The target, a bacterial globin: MFLIDQIDIYSKLGRHKFIELSTCFYDKVYEDTEPSFRGMFPKDKASAIQNQYEFFIQRMGGPDLYSQRKGHPALRDRHARFAITRAHAEKWLHYMREAMAEVGIPEDILPAMDEFFEDVAYFLQNVGDRKNK

The starting binder, a 92-residue minibinder: MSETERIRREAEEMSDEEIIREIVKLMVELEENIKDKKKRRRLYRLIGIYASFITDPDYMELFIREFRKQGLNVKDYQGLLEMIDFSLLNSQ

Predicted complex (target, then binder):
Amino acid sequence: MFLIDQIDIYSKLGRHKFIELSTCFYDKVYEDTEPSFRGMFPKDKASAIQNQYEFFIQRMGGPDLYSQRKGHPALRDRHARFAITRAHAEKWLHYMREAMAEVGIPEDILPAMDEFFEDVAYFLQNVGDRKNK
Amino acid sequence: MSETERIRREAEEMSDEEIIREIVKLMVELEENIKDKKKRRRLYRLIGIYASFITDPDYMELFIREFRKQGLNVKDYQGLLEMIDFSLLNSQ
Repeated sequence: MFLIDQIDIYSKLGRHKFIELSTCFYDKVYEDTEPSFRGMFPKDKASAIQNQYEFFIQRMGGPDLYSQRKGHPALRDRHARFAITRAHAEKWLHYMREAMAEVGIPEDILPAMDEFFEDVAYFLQNVGDRKNK
Repeated sequence: MSETERIRREAEEMSDEEIIREIVKLMVELEENIKDKKKRRRLYRLIGIYASFITDPDYMELFIREFRKQGLNVKDYQGLLEMIDFSLLNSQ
């Protein structure tokens, strides 16, 4: 059972705070200068921000805005479109942690959200650790 | 060859139904090992790799069918399914 399922996070944060979080996160991502990292993210920053905060809202007890707007299969690379290494996943997580601090996620909620974002970061990883030669 | 590289090569040859069966198996294992941080990280990575190969736009029906076959309650896995759905939309 996930910690975020034990707390009504959306009721505590509200829609506004989720928008701030995803905006802050994507501001950091879109300023990153590493091509292999930055290139994993779409050109349309506003759409990426909206997709993310609507997903987080829905996942953490808010309205199903993400599911209502979802409709179309995304074009998918057959498993080689983006090499998402452990280092990339950890940078993603680092930016999310910085964003949580900057937007002031309350201390009583922060551990649950941190656990969830760690899960997301490793869900994104698709290249193994140092055993790749 | 790394585990990640091996799984990607296997998934390339799998049908969506086979992929979803493997994902459900990994979801069950993840729930059983939620307290083990190392296994948790590995299982999320494996689920993510398999999910990246799903091509059928009606994959949620395939998940529901697979959960039913195994006697599993879909609602116990809703959060993981939402994460998969989110990742498939963000693949550009």

The site combined a nonpolar surface, including target F55, Y66 and F123, with an acidic patch at target E115, E118 and D119 and several loops. The binder met it chiefly through helices 3 and 5. No experiment stands behind these structures or binding outcomes; all were computed. Each variant was made from the incumbent, the best design so far, and its swaps were kept only if it took that place.

## Variant 1: R6E

R6, in helix 1, had no steady target contact. With R6E, predicted binding was essentially unchanged from the starting design. E6 made no steady contact either, which probably explains why the charge reversal was tolerated.

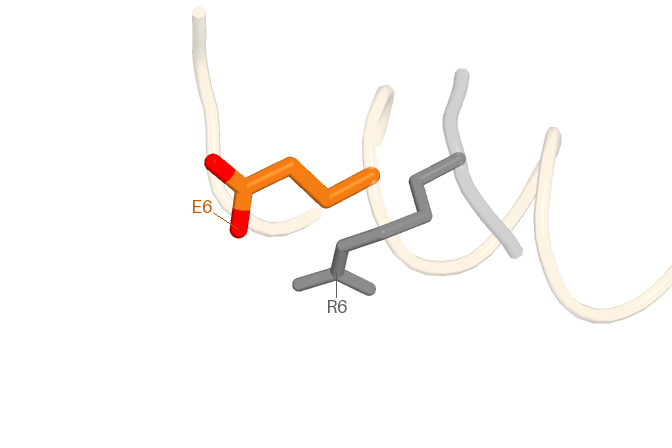
R6E, with no target residue close enough to draw; close-ups show old side chains gray, new ones orange and target residues blue. Dashes in these pictures mark polar contacts in a single prediction; the text counts only contacts that most of the models share.

## Variant 2: R41K and L80F

R41, in helix 3, formed a salt bridge with target E118, packed against target Y122 and lay near the like charge of target R86. L80, in helix 5, touched target F2. Given both swaps, modelled binding stayed level. K41 kept only the Y122 contact, and F80 still met F2. Losing an attraction and a repulsion together may have evened out.

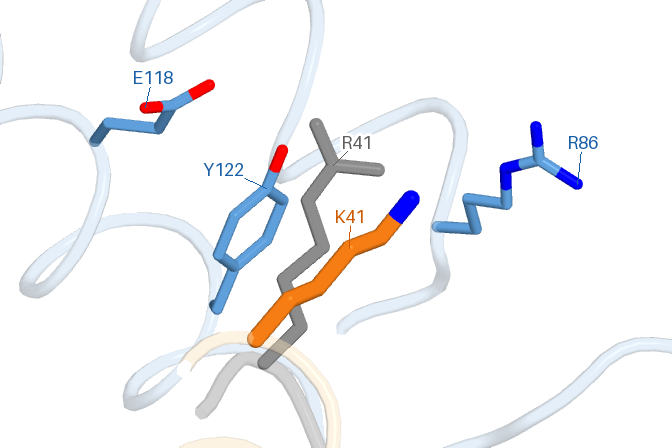
R41K with target R86, E118 and Y122.

## Variant 3: I34E and R45W

Loop residue I34 rested on target F2, and R45, in helix 3, on target Q125. The variant was expected to bind as well as the incumbent. E34 hydrogen-bonded to the backbone of target M1, while W45 still lay against Q125, so each apparently offered an adequate substitute.

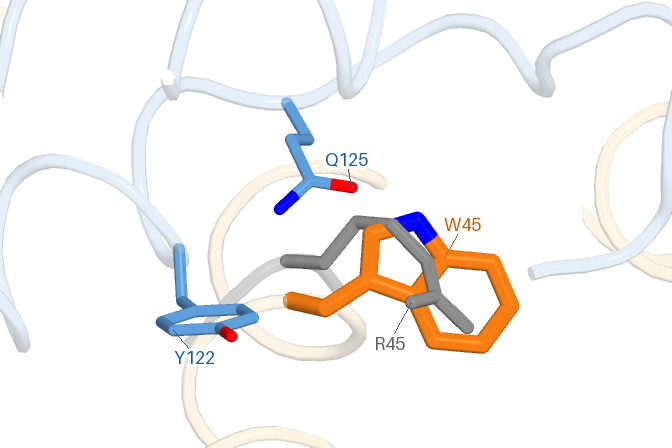
R45W with target Y122 and Q125.

## Variant 4: R40L and S91G

R40, in helix 3, formed salt bridges with target E115 and D119; S91, near the C terminus, grazed target R81. Predicted binding deteriorated sharply, and the binder could not be placed with confidence. Leucine cannot pair with acidic groups, making R40L the likelier cause, although the flexibility of glycine may have contributed.

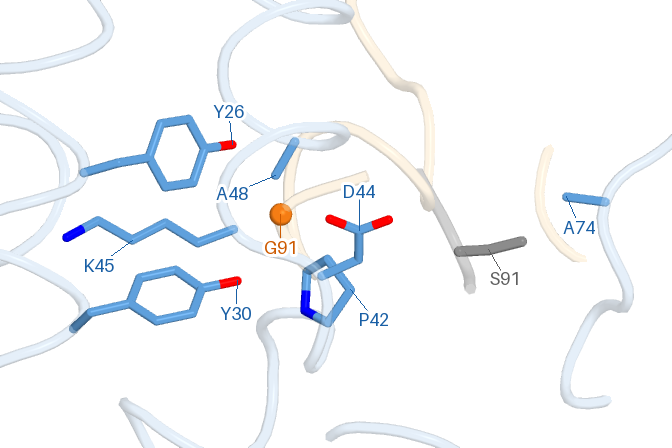
S91G, laid onto the incumbent's pose, with target residues including Y26, Y30 and A74.

## Variant 5: E12A and R45G

E12, in helix 1, had no steady contact, while R45 touched target Q125. Computed binding held level, although the pose shifted. A12 remained uninvolved and G45 only brushed target Y122, suggesting that this design depended little on the side chain at 45.

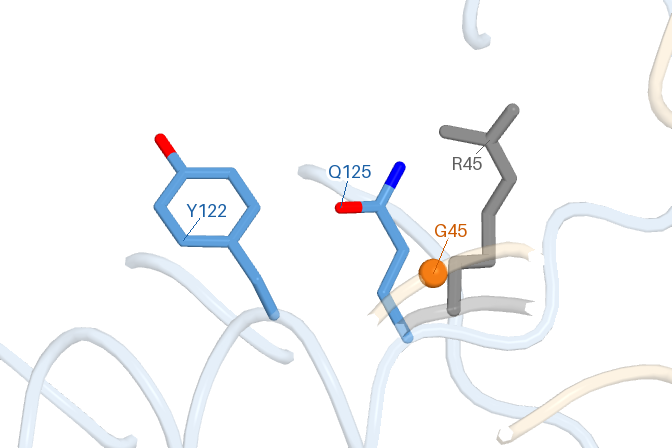
R45G with target Y122 and Q125.

## Variant 6: R45F and I54L

R45 lay against target Q125, and loop residue I54 had no lasting contact. The variant was predicted to bind about as tightly as the incumbent. F45 preserved the Q125 contact and L54 merely skimmed target R76, so little packing seemed to change.

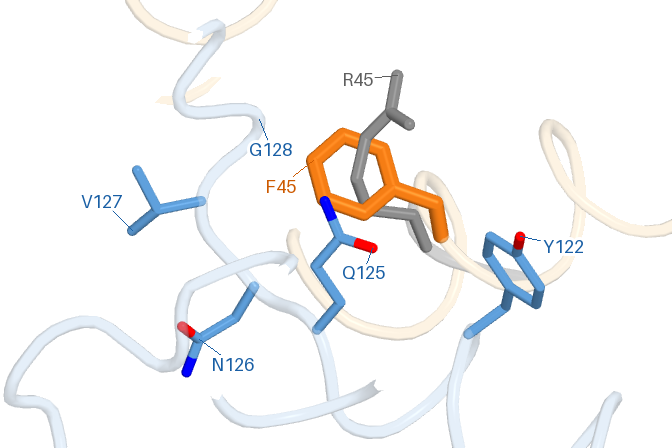
R45F with target Y122 and Q125 to G128.

## Variant 7: T4F, Y44M and D85I

T4, in helix 1, touched target N126 to G128. Y44, in helix 3, packed against target F123 and hydrogen-bonded to target D119. D85, in helix 5, paired with target K70. Predicted binding improved, and this variant became the incumbent.

Neither F4 nor I85 made steady contact, whereas M44 lay against target F2, D119 and Y122, and binder R41 gained a hydrogen bond to that tyrosine. Flexible methionine may have fitted better, but no swap was tested alone.

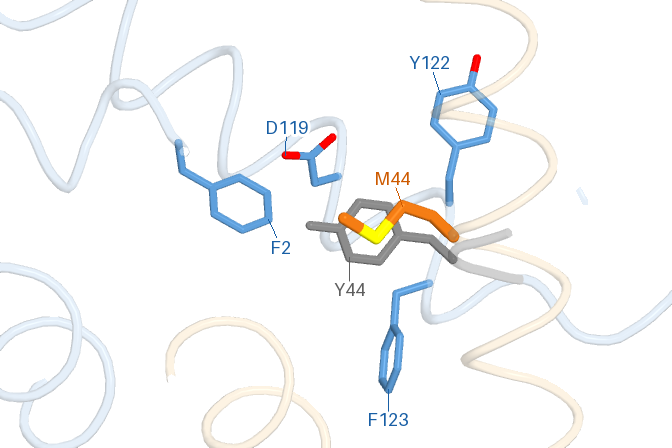
Y44M with target F2, D119, Y122 and F123.

## Variant 8: A11D and S91Q

A11, in helix 1, grazed target R78, and S91 now grazed target R76. With these swaps, modelled binding dropped. Q91 reached target F82 and I84, and D11 brushed target R130, but the pose shifted. Lost contacts with target F2, Y122 and Q125 perhaps outweighed the gains.

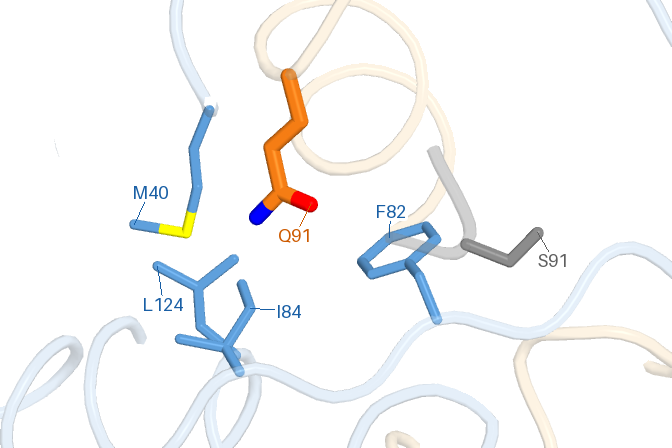
S91Q, the old binder laid onto the new pose, with target M40, F82, I84 and L124.

## Variant 9: R8M, G48E and S91T

All three original residues made only glancing contacts: R8 in helix 1 with target N126 and V127, G48 in helix 3 with target F123, and S91 with target R76. The variant was expected to bind less tightly than the incumbent. M8 met target D129 and R130, E48 paired with target R81, and T91 skimmed target R78. However, the pose moved and binder R40 lost its packing against target F2 and E115, possibly costing more than the new salt bridge supplied.

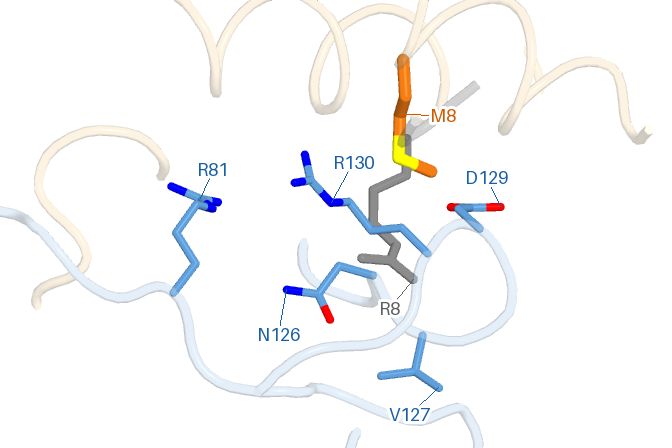
R8M with target R81, N126, V127, D129 and R130.

## Variant 10: T55K

Loop residue T55 packed against target R78. Predicted binding improved, and T55K was carried forward. K55 scarcely reached R78, and several contacts elsewhere disappeared, so the contacts did not explain the gain.

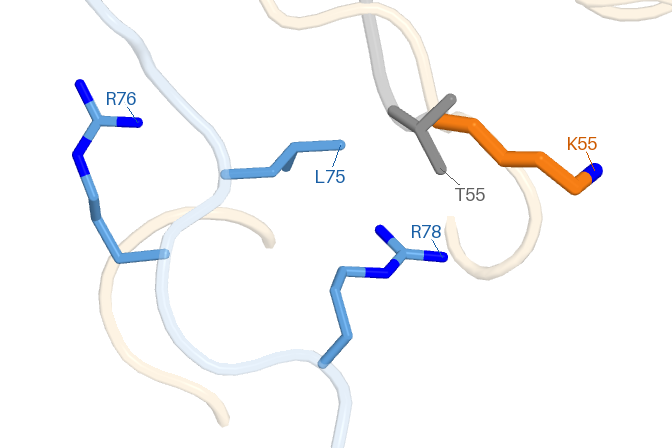
T55K with target L75, R76 and R78.

## Variant 11: M83L and L89N

In helix 5, M83 touched target F116 and F123, and L89 touched target Y66, K70 and P73. Computed binding rose greatly, and both swaps were kept. L83 packed against target F55 and F123, while N89 retained only P73. Branched leucine may have suited the aromatic surface, and asparagine its more polar rim, though their contributions were not separated.

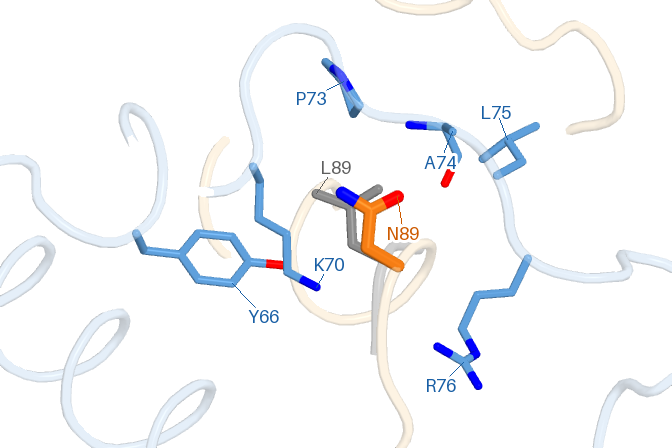
L89N with target Y66, K70 and P73 to R76.

## Variant 12: M44Y and F86H

M44 lay against target D119 and F123, while F86, in helix 5, packed against target N51, Q52, F55 and Y66. The variant was predicted to bind more weakly than the incumbent. Y44 added contacts with target F2 and Y122; H86 kept F55 and hydrogen-bonded to Y66 but lost N51 and Q52. Smaller, more polar histidine may have filled the space poorly, though the restored tyrosine could share responsibility.

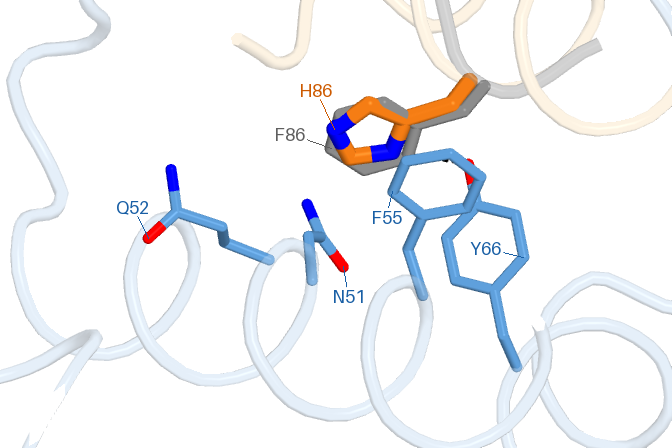
F86H with target N51, Q52, F55 and Y66.

## Variant 13: R45Y

R45 now touched target Y122 and Q125. With tyrosine there, predicted binding deteriorated greatly. Y45 kept both contacts, but the pose shifted and binder R8, Y59 and F86 each lost an interaction. Because tryptophan, phenylalanine and glycine had been tolerated earlier, neither bulk nor lost charge alone explained this; the intervening swaps may have made the position less forgiving.

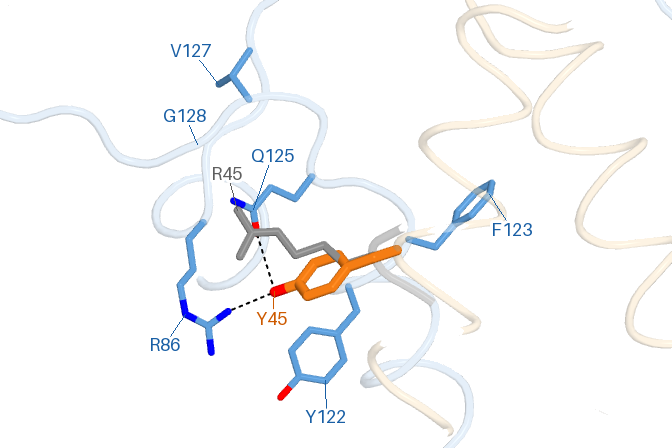
R45Y with target residues including Y122, F123 and Q125.

## Variant 14: E82K and L88I

In helix 5, E82 hydrogen-bonded to target Q58, and L88 packed against target L75. Modelled binding fell steeply. I88 still touched L75, but K82 lost the hydrogen bond and lay against target R59. Those neighboring positive charges offered a plausible cause, although isoleucine also favors helices less than leucine does.

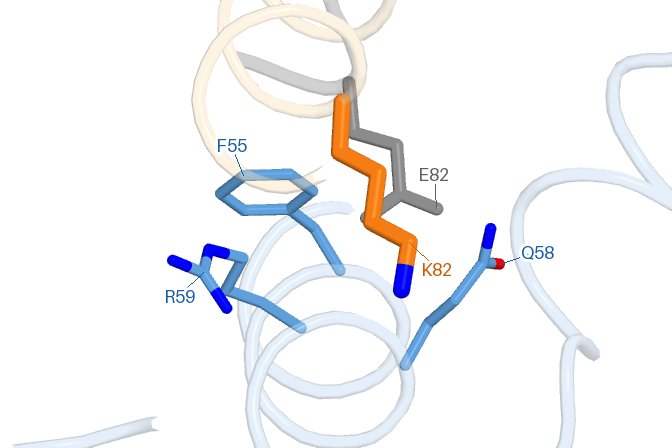
E82K with target F55, Q58 and R59.

## Variant 15: D76K

D76, in helix 5, had no steady contact. The D76K variant was expected to bind as well as the incumbent. K76 likewise had no lasting partner, so its charge probably mattered little.

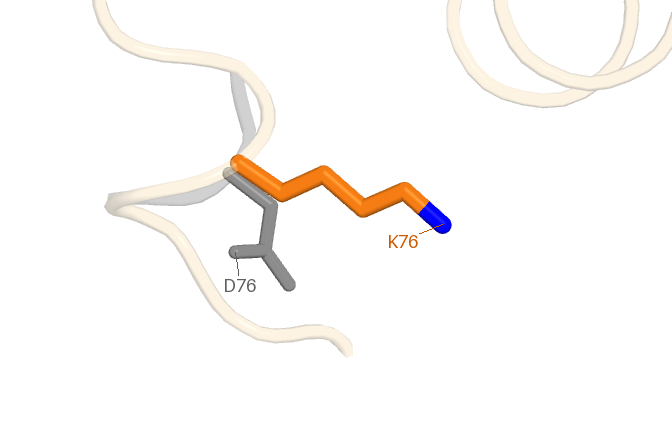
D76K, with no target residue close enough to draw.

## Variant 16: F53L and Q92K

F53, in helix 3, grazed target R81, and the terminal Q92 grazed target F41 and L124. Predicted binding improved, giving a new incumbent. L53 still only brushed R81. K92 packed against target M40, F41 and I84, hydrogen-bonded to the M40 backbone, and used its own backbone to bond with target Q52 and W92. Binder R45 also gained a salt bridge with target D129. Lysine's long chain and terminal amine may have anchored the tail, although Q92K was not tested alone.

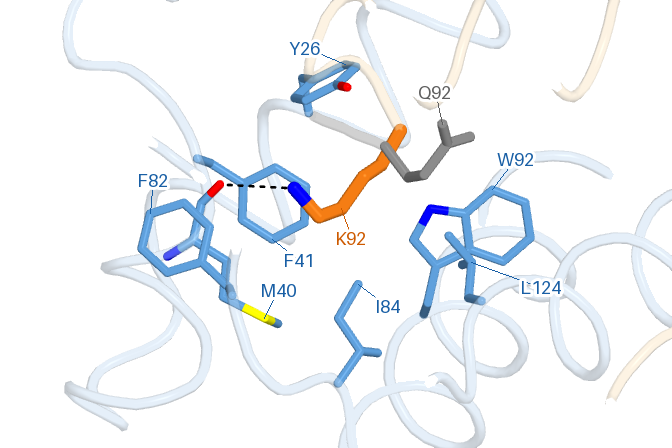
Q92K with target residues including M40, F41, I84 and W92.

## Variant 17: N89V

By now N89 hydrogen-bonded to target Y66. Given N89V, computed binding dropped. V89 packed against target K70 and P73 but could not make that bond. Although binder N90 picked up a bond to Y66, the result suggested a preference for a polar side chain at 89, consistent with variant 11.

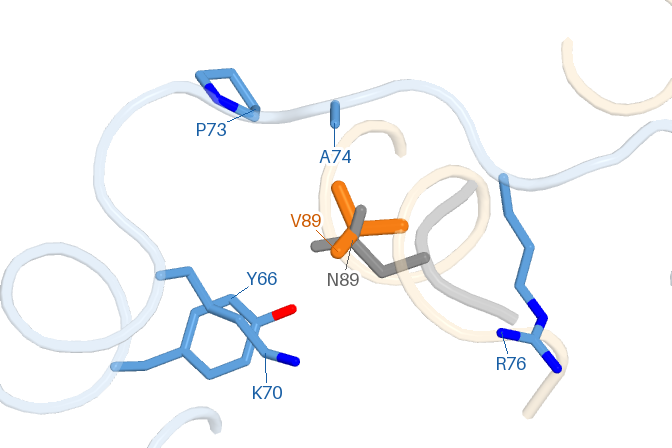
N89V with target Y66, K70, P73, A74 and R76.

## What the target favored

Variant 16 was the best overall, carrying T4F, Y44M, F53L, T55K, M83L, D85I, L89N and Q92K. It was predicted to bind far better than the start, with a confidently modelled interface.

Its sequence: MSEFERIRREAEEMSDEEIIREIVKLMVELEENIKDKKKRRRLMRLIGIYASLIKDPDYMELFIREFRKQGLNVKDYQGLLELIIFSLNNSK

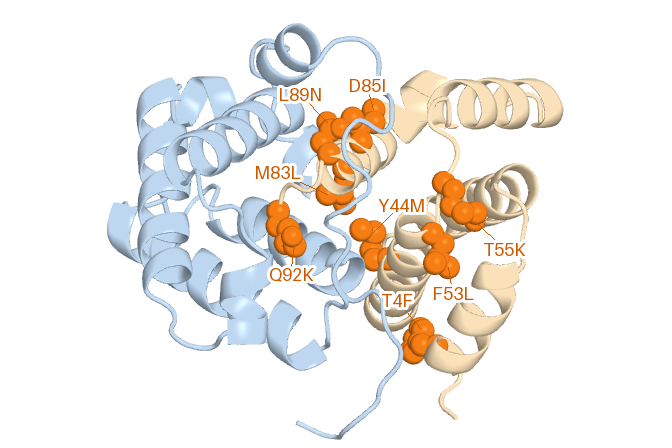
The final complex, target pale blue and binder pale orange, with side chains changed from the start as orange spheres.

The predictions favored a nonpolar center, with binder M44, I47, L83 and I84 around target F123, and F86 against target F55 and Y66. Around it they favored matched polar groups: binder R40 at target E115 and D119, E82 at target Q58, N89 at target Y66, and K92 at the target M40 backbone. Lysine at binder position 55 helped for unclear reasons, while positions 6 and 76 tolerated charge reversal.

The clearest swaps to avoid, each tested alone, were R45Y and N89V. Combined swaps also argued, less directly, against removing the charge at 40, placing lysine at 82 beside target R59, putting histidine at 86, or replacing S91. New contacts did not ensure better predicted binding, particularly when the pose shifted and established ones were lost.